Mutating an antibody against the small subunit of exodeoxyribonuclease 7

The starting design was an antibody Fv that sat against the helices of exodeoxyribonuclease 7 small subunit, touching them with loops from both chains. The structures here are models, and every effect on binding is a prediction drawn from them.

Target sequence: MEEGMTYEKAYKELEQITTEIENESITVDVLADKVRRASELVEFCREKLRSAELEINKITSQSDSQISAK

Starting design: VH: EVQLQQSGPGLVKPSQTLSLTCAISGDSISSSSIAWNWIRQSPSRGLEWLGRTLYRDGWINDYAVSVKSRITINPDTSKNQFSLQLNSVTPEDTAVYYCARGGVSDGSSGRVGALDVWGQGTMVTVSS VL: QAVVTQPASVSGSPGQSITISCTGTSSVLFLLSYFSWYQQHPGKAPKLIIYEDSKRPSGISYRFSGSKSGNTASLTISGLQAEDEANYYCSSALQEISFGGGTKVTVL

Modelled complex:
């Protein structure tokens, strides 16, 4: 995965890949490359979403604990 | 063998709070990579996920957007239980309520959103 | 997670194979979502039969198989038996869990 990839860029590339595959003008070799790339982007997006949920939950949890300790 | 046993009243008056409890045996409520869920089922809405609680460096709650303003799920580690509170109920909240154990991913290898153990179900009627 | 739809009913004769579809409208959300399938007999809680699109929990017959392609997740029941008559639900999970409307399977 390239350095500097973001969820938004990966999502856009996934949209492009799904459109290209539906076009049916691509060769078998290009299709294999697109499927491989899509799999990498899917894994990246899933990890980004999971990491964002964990970070938000940590911040909320810390605020609640600090409030309770007072 | 993991088992979930539900308890709580089956009749609740409108505007009051629905309260249910799910007791866990054969697993710990703080098990890693596991979340504890509430789901409901009615003829008009089918199966509907309400939310979950899980321990990951502290307690984390995730709630469905549709009920987020009215729902609270509380873990109780000393009793190995978790509860559901749903405030300001209406007859539209009438359903069979289930608790369920589900996986959360620690990568791509988890059982994300897979509800592998279910409680027996509690029919809750919201009526005057 | 992807919002999905299922057919209301599917029927087959004993020994046949049937397939239940679970179809979404958002190609990217569908690709990102994890799919599970549940069997529910009347009066009972749902039972997990497929998770992560195609994986089978311990104790589930290999007559049940799952797949995901394009905008469709599919459950196939081969060697249909009377005991398979039940309601079947797909679920789509990413941030929340979304269930399909369910499919009643009838064994003729």
């Amino acid at each position: 995965m390239e350095e500097g990839m973001t969820y938004e860029k990966a999502y856009k590339e996934l949209e492009q890949i799904t459109t290209e595959i539906e076009n049916e003008s691509i060769t078998v070799d290009v299709l294999a490359d697109k499927v491989r790339r899509a799999s990498e982007l899917v894994e990246f997006c899933r990890e980004k979403l999971r990491s964002a949920e964990l970070e938000i939950n940590k911040i909320t949890s810390q605020s609640d604990s600090q409030i309770s300790a007072k | 063998e993991v088992q979930l046993q539900q308890s709580g009243p089956g009749l609740v008056k409108p505007s009051q709070t629905l309260s249910l409890t799910c007791a866990i045996s054969g697993d710990s409520i703080s098990s890693s990579s596991i979340a504890w869920n509430w789901i409901r089922q009615s003829p008009s809405r089918g199966l509907e996920w309400l939310g979950r609680t899980l321990y990951r460096d502290g307690w984390i709650n995730d709630y469905a957007v549709s009920v987020k303003s009215r729902i609270t799920i509380n873990p109780d580690t000393s009793k190995n239980q978790f509860s559901l509170q749903l405030n300001s109920v209406t007859p539209e909240d009438t359903a069979v309520y289930y608790c369920a154990r589900g996986g959360v991913s620690d990568g791509s290898s988890g059982r994300v959103g897979a509800l592998d153990v279910w409680g027996q179900g509690t029919m809750v009627t919201v009526s005057s | 997670q992807a919002v999905v739809t299922q057919p209301a009913s599917v029927s087959g004769s004993p020994g046949q194979s049937i397939t239940i579809s679970c179809t979404g409208t958002s190609s990217v959300l569908f690709l990102l979502s994890y799919f599970s399938w549940y069997q529910q007999h009347p009066g009972k809680a749902p039972k997990l039969i497929i998770y992560e699109d195609s994986k089978r929990p311990s104790g589930i017959s290999y007559r049940f198989s799952g797949s995901k392609s394009g905008n469709t997740a599919s459950l196939t029941i081969s060697g249909l038996q009377a005991e398979d008559e039940a309601n079947y639900y797909c679920s789509s999970a990413l941030q929340e869990i979304s269930f399909g409307g369910g499919t009643k399977v009838t064994v003729l």

H: and L: mark the antibody's heavy and light chains, each numbered sequentially, while residues without a prefix belong to the target. CDR-L1 lay across Y11, L14, E15, T18, V42, C45 and R46, and CDR-L3 met L49 and E53. On the heavy side, CDR-H3 reached R50, and CDR-H2 touched L54, N57 and S61. A script chose each round's mutations and applied them to the best design so far.

Round 1 tried H:R56→V/L:V28→P/L:L31→F. H:R56 had rested against L54, L:V28 against Y11, L14 and E15, and L:L31 lightly against L14, T18, V42 and R46. The variant scored far below the starting design and could not be placed reliably on the target. Proline may have distorted CDR-L1, though the mutations could not be judged separately.

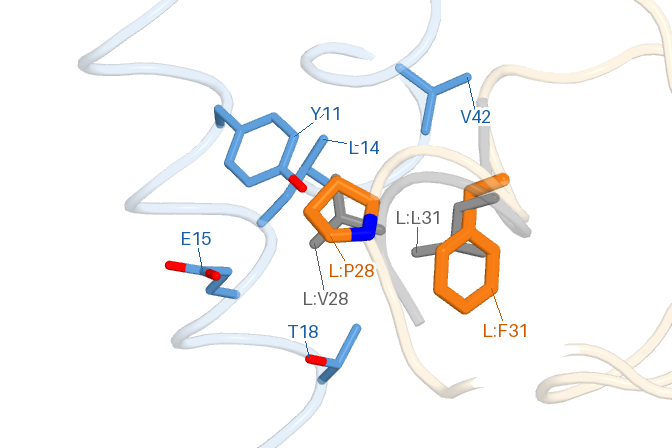
L:V28→P and L:L31→F laid onto the earlier pose, with old side chains in gray, new ones in orange and target residues Y11, L14, E15, T18 and V42 in blue. In every panel, a dashed line is a polar contact in that particular model; only those that persist from model to model count as bonds in the text.

Round 2 made H:S105→K/H:G107→D/L:L32→T. H:S105 had touched R50, which H:G107 only grazed, while L:L32 lay against V42 and C45 and formed a backbone hydrogen bond with R46. A large predicted loss followed, with no dependable pose. Threonine offers less hydrophobic surface than leucine, and lysine may have been repelled by R50.

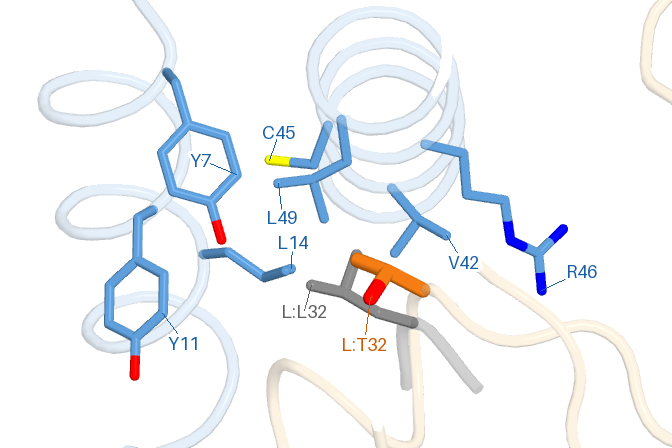
L:L32→T with the surrounding target residues, including V42, C45 and R46.

In round 3 came H:W59→P/H:V104→F/L:Q95→I. H:W59 had shared a backbone hydrogen bond with S61, H:V104 had no steady contact, and L:Q95 leaned on E53. This version came out behind in the prediction. H:F104 reached L54, but H:P59 only brushed S61, and H:I60's neighbor had thus lost its hydrogen bond. L:I95 hardly met L49 or E53. Elsewhere, H:R52 formed a salt bridge with E53, while the like-charged H:D62 drew close to it. The new contacts apparently did not repay the losses.

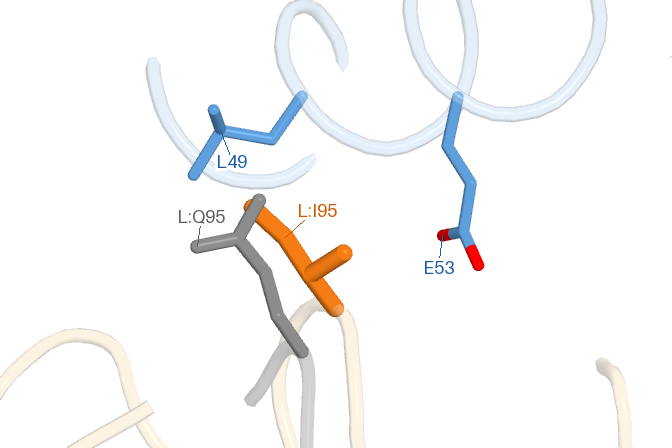
L:Q95→I beside L49 and E53.

Round 4 combined H:S105→R/H:S108→P/L:L32→V, replacing the serine against R50, a serine with no lasting contact, and the leucine on V42 and C45. It underperformed badly in silico, and its position on the target was uncertain. As in round 2, a positive charge near R50 came with a shorter side chain at L:32, and either could have been responsible.

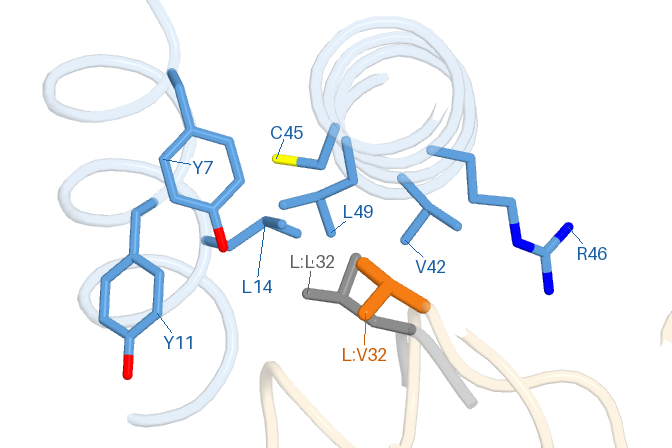
L:L32→V amid target residues including V42, C45 and L49.

For round 5, the mutations were H:S105→K/H:G107→V/L:L31→T. The serine and glycine had been next to R50, and the leucine had skimmed L14, T18, V42 and R46. The result fell far behind in the prediction and gave no trustworthy pose. Lysine near R50 was again a suspect, as was a small polar residue facing L14 and V42.

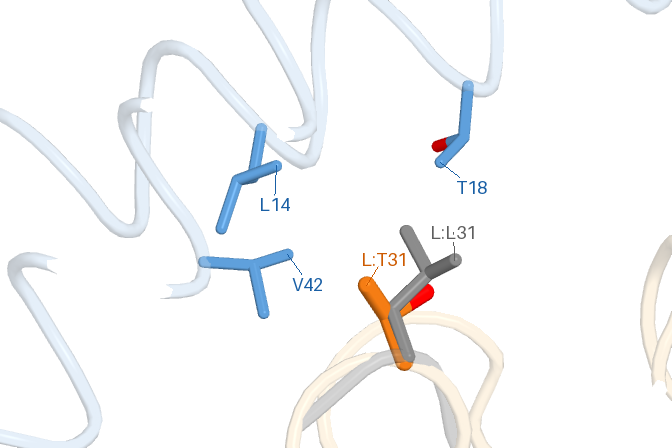
L:L31→T laid onto the earlier pose near L14, T18 and V42.

Round 6 changed only the light chain, with L:L31→H/L:S33→Y/L:L94→I. L:L31 had sat loosely by L14 and V42, L:S33 had grazed R46, and L:L94 had pressed against L49. The set was predicted to weaken binding sharply. No convincing complex emerged, perhaps because the new rings crowded CDR-L1.

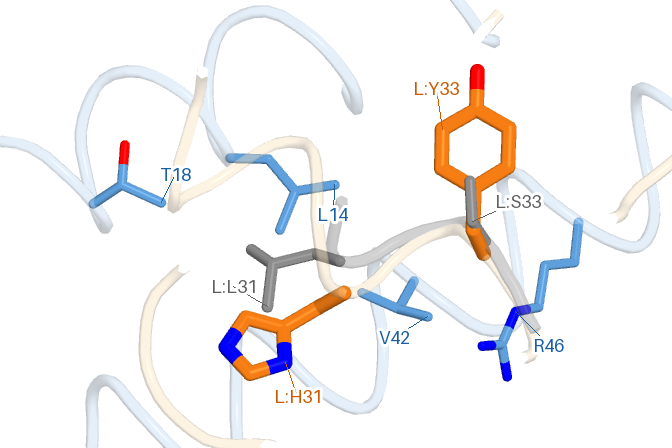
L:L31→H and L:S33→Y laid onto the earlier pose near L14, T18, V42 and R46.

Round 7 introduced H:S105→Q/L:L29→I/L:Y34→R. H:S105 had contacted R50, L:L29 had just reached Y11, and L:Y34 had lain against R46. The variant scored far below the starting design, with its placement unresolved. An aromatic ring is a good partner for arginine, so putting another positive charge beside R46, already close to L:K68, was a plausible cause.

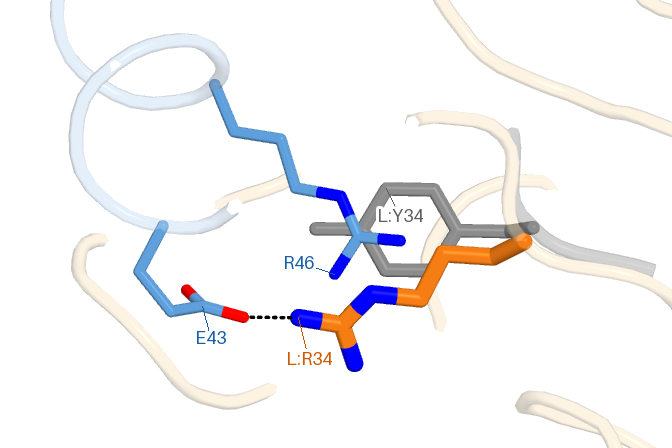
L:Y34→R near E43 and R46.

Round 8 changed only the heavy chain, with H:R56→L/H:G58→Q/H:S105→D. H:R56 had rested on L54, H:G58 had no steady partner, and H:S105 had touched R50. This combination came out ahead in the prediction and became the best design so far. H:L56 kept the L54 contact, and H:Q58 brushed N57, K58 and S61. H:D105 stayed against R50, adding a salt bridge and a backbone hydrogen bond. That charge pairing offered a likely explanation, although a hydrophobic partner for L54 may also have helped.

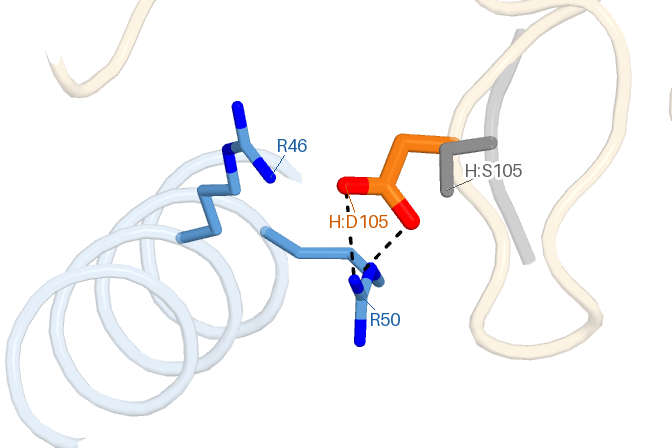
H:S105→D beside R46 and R50.

Building on that design, round 9 tried H:L56→A/L:L29→Y/L:L32→D. These leucines had respectively touched L54, grazed Y11, and covered V42 and C45. The predicted loss was large, and the antibody found no reliable position. Aspartate at L:32 would have put a charge against a largely nonpolar surface, which is usually costly.

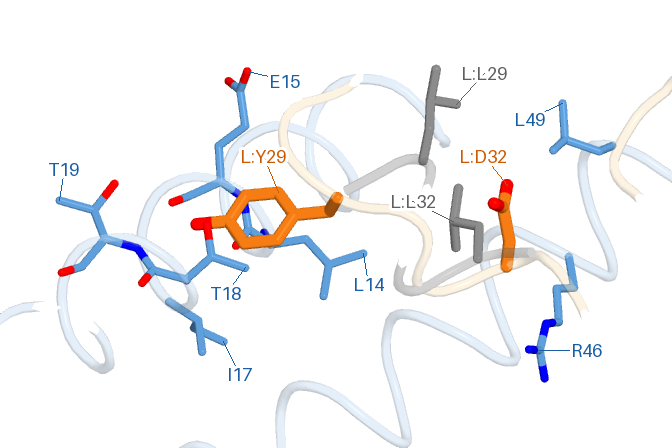
L:L32→D and L:L29→Y laid onto the earlier pose, with target residues including L14, E15, R46 and L49.

Round 10 made H:D105→I/H:D106→H/L:S26→I. H:D105 had held the salt bridge to R50, while H:D106 barely reached R50 and L:S26 barely reached Y11. The variant underperformed the round 8 design by a wide margin in silico, and the pose shifted. H:I105 still touched R50 but lost the polar bonds, H:H106 met L54, and L:I26 lay on T18 and E22 as L:S27 left T18. Other contacts appeared, including a salt bridge from H:D57 to K58. Removing negative charges near R50 may have hurt, but the shift blurred the cause.

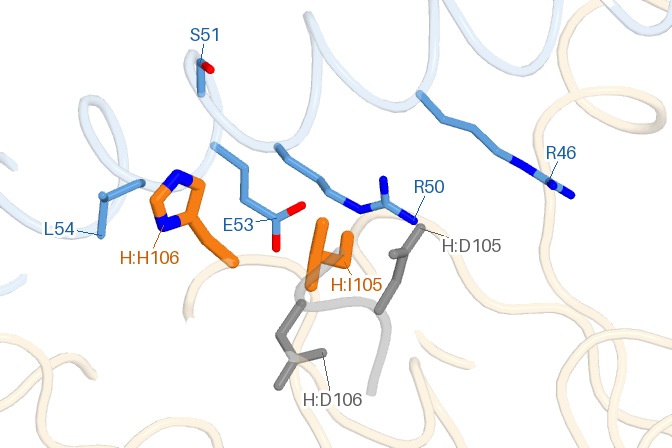
H:D105→I and H:D106→H with target residues including R50, E53 and L54.

Round 11 brought H:D105→E/L:S27→R/L:L31→M. H:D105 had been paired with R50, L:S27 had rested on T18, and L:L31 had only skimmed L14, T18, V42 and R46. The mutations were predicted to strengthen binding, and all were carried forward in the new best design so far. L:R27 kept T18 and reached E22, forming a salt bridge. L:M31 settled against L14 and V42, with a backbone hydrogen bond to R46. H:E105, however, lost the R50 pairing and sat near the like-charged E43. The light chain's gains probably outweighed that cost, with flexible methionine perhaps fitting where branched leucine had not.

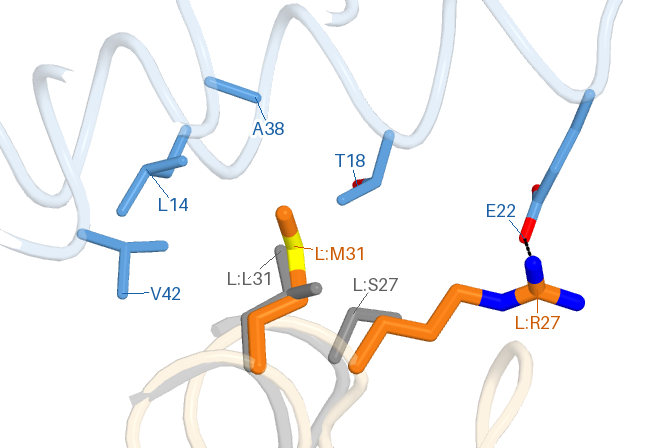
L:L31→M and L:S27→R with L14, T18, E22, A38 and V42.

In round 12, the set was H:Q58→G/L:R27→S/L:V28→A. H:Q58 had brushed N57 and K58, L:R27 had bridged to E22, and L:V28 had lain on Y11, L14 and E15. This scored far below the round 11 design. L:S27 kept T18 but lost E22, while L:A28 retained the same neighbors with a smaller side chain. H:G58 grazed N57 and S61, and although L:L32 gained L14, H:N61 lost a backbone hydrogen bond to N57. The missing polar bonds and thinner packing could each have contributed.

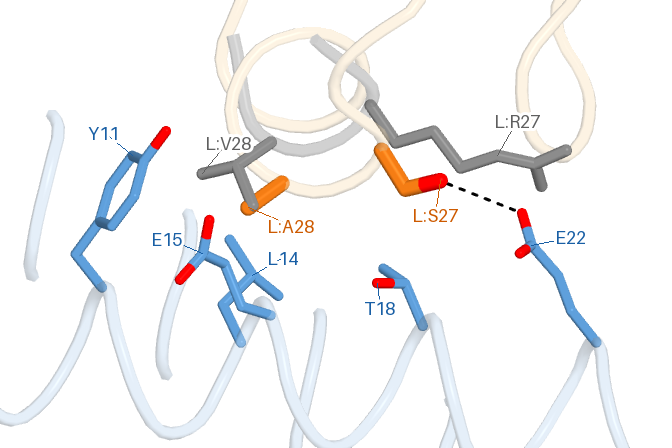
L:V28→A and L:R27→S beside Y11, L14, E15, T18 and E22.

Round 13 tested H:E105→A/H:G107→M/L:R27→K. H:E105 had been near E43, H:G107 had no steady contact, and L:R27 had engaged T18 and E22. The prediction was essentially unchanged, so the round 11 design stayed. L:K27 preserved both contacts and the salt bridge, suggesting that either long, positive side chain could serve. H:A105 had no regular partner, and H:M107 touched R46. Glutamate at H:105 seemed dispensable, though opposing effects could have canceled.

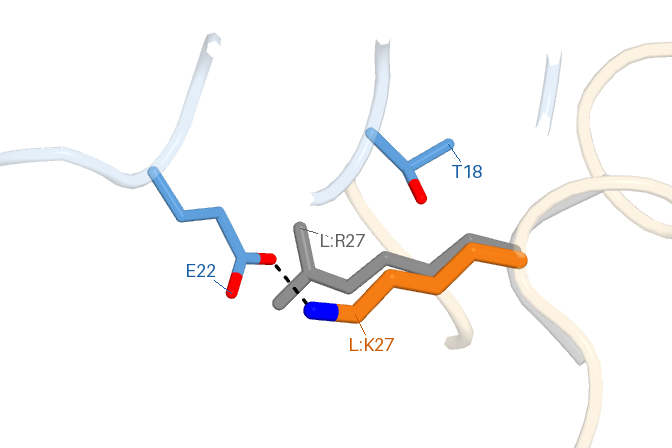
L:R27→K beside T18 and E22.

Round 14 applied L:V28→T/L:M31→F/L:L32→R. The valine had contacted Y11, L14 and E15, the methionine L14 and V42, and the leucine Y11, V42 and C45, with the last two also making backbone hydrogen bonds to R46. A steep predicted loss resulted, leaving the pose in doubt. The set brought polarity, bulk and positive charge to a hydrophobic patch beside R46, and any of these might have disrupted it.

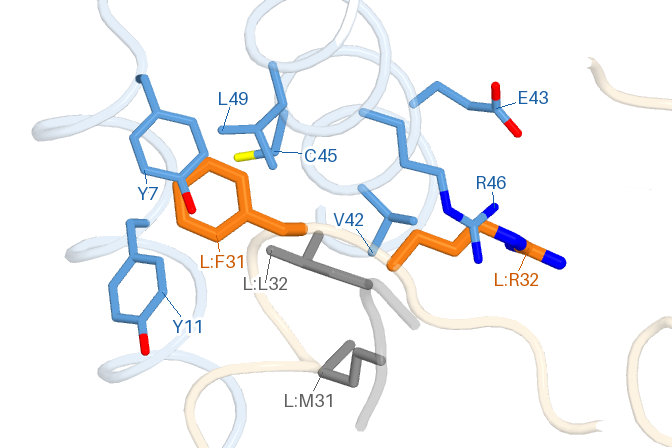
L:L32→R and L:M31→F laid onto the earlier pose, with target residues including Y11, V42, C45 and R46.

Round 15 used L:R27→S/L:Y34→D/L:L94→Y, replacing residues that had met T18 and E22, R46, and L49 respectively. It came out far behind in the prediction, without a credible pose. Serine was presumably too short for E22, and tyrosine may have crowded L49. Aspartate complemented the charge of R46, but any benefit did not rescue the set.

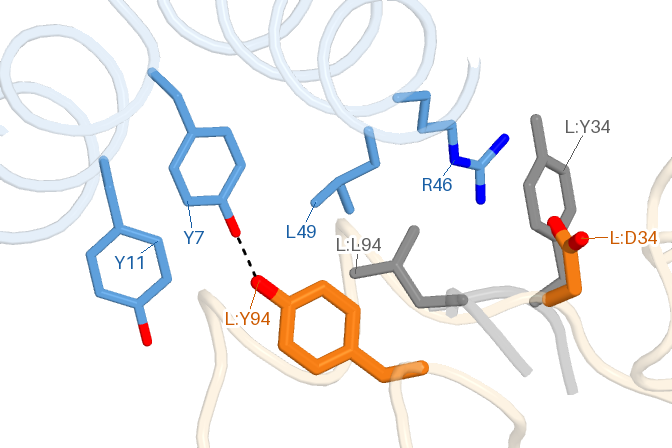
L:L94→Y and L:Y34→D near Y7, Y11, R46 and L49.

Round 16 tried H:L56→D/H:I60→R/L:V28→M. H:L56 by then only grazed R50 and L54, H:I60 lay on N57, and L:V28 sat against Y11, L14 and E15. The variant underperformed heavily in silico, and its binding position remained unclear. Methionine may have been too long for the valine's space, or the new charges may have unsettled CDR-H2.

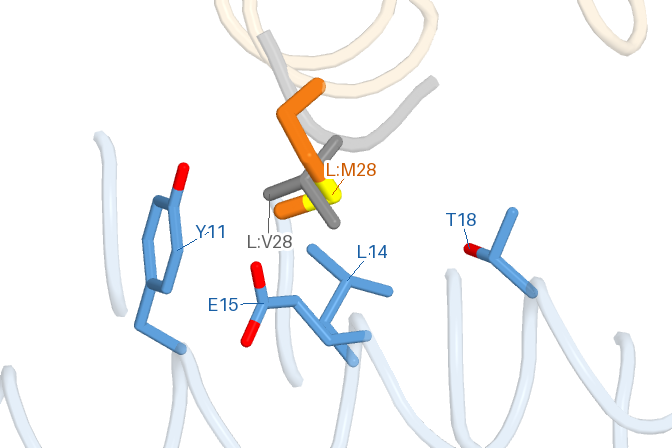
L:V28→M beside Y11, L14, E15 and T18.

Round 17 made H:D106→Q/L:M31→W/L:Q95→Y. H:D106 had no steady contact, L:M31 had engaged L14, V42 and R46, and L:Q95 had hydrogen bonded to E53. The result scored far below the best design so far. H:Q106 found no partner, while L:W31 kept methionine's contacts and added T18 and A38. L:Y95 lay against L49 and E53 but lost the hydrogen bond. That loss or strain from the larger rings may have mattered, though the contacts alone did not explain so large a drop.

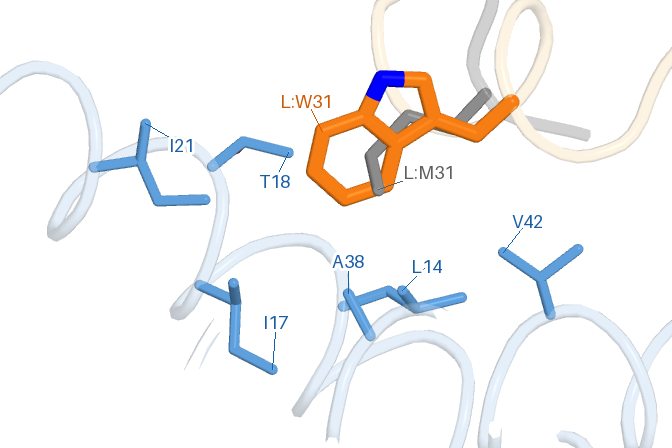
L:M31→W among L14, I17, T18, I21, A38 and V42.

The round 11 design was the best overall, differing from the start by H:R56→L/H:G58→Q/H:S105→E/L:S27→R/L:L31→M. It came out far ahead of the starting design in the prediction, with an interface modeled at moderate confidence.

Final design: VH: EVQLQQSGPGLVKPSQTLSLTCAISGDSISSSSIAWNWIRQSPSRGLEWLGRTLYLDQWINDYAVSVKSRITINPDTSKNQFSLQLNSVTPEDTAVYYCARGGVEDGSSGRVGALDVWGQGTMVTVSS VL: QAVVTQPASVSGSPGQSITISCTGTSRVLFMLSYFSWYQQHPGKAPKLIIYEDSKRPSGISYRFSGSKSGNTASLTISGLQAEDEANYYCSSALQEISFGGGTKVTVL

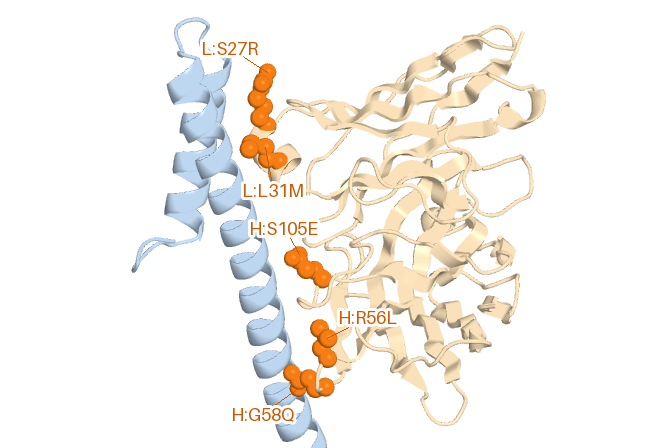
The final complex, with the target in pale blue, the antibody in pale orange and side chains that differ from the start as orange spheres.

Since mutations always came in groups, the preferences at single positions remained inferences. The predictions favored an interface centered on CDR-L1, with medium-sized hydrophobic side chains covering Y11, L14, V42 and C45: valine at L:28, methionine at L:31 and leucine at L:32. They also favored arginine or lysine at L:27 to reach E22, tyrosine at L:34 against R46, leucine at L:94 against L49, and glutamine at L:95 to hydrogen bond with E53.

On the heavy chain, the favored model held N57 through packing by H:I60 and hydrogen bonds from H:N61 and H:D62. H:105 was less constrained, as aspartate, glutamate and alanine all appeared in competitive designs, although every set placing lysine or arginine there fell far behind. The predictions argued against replacing L:V28 or L:L32, putting rings or small polar residues at L:31, bringing positive charge close to R46 or R50, and trading hydrogen bonds for extra bulk.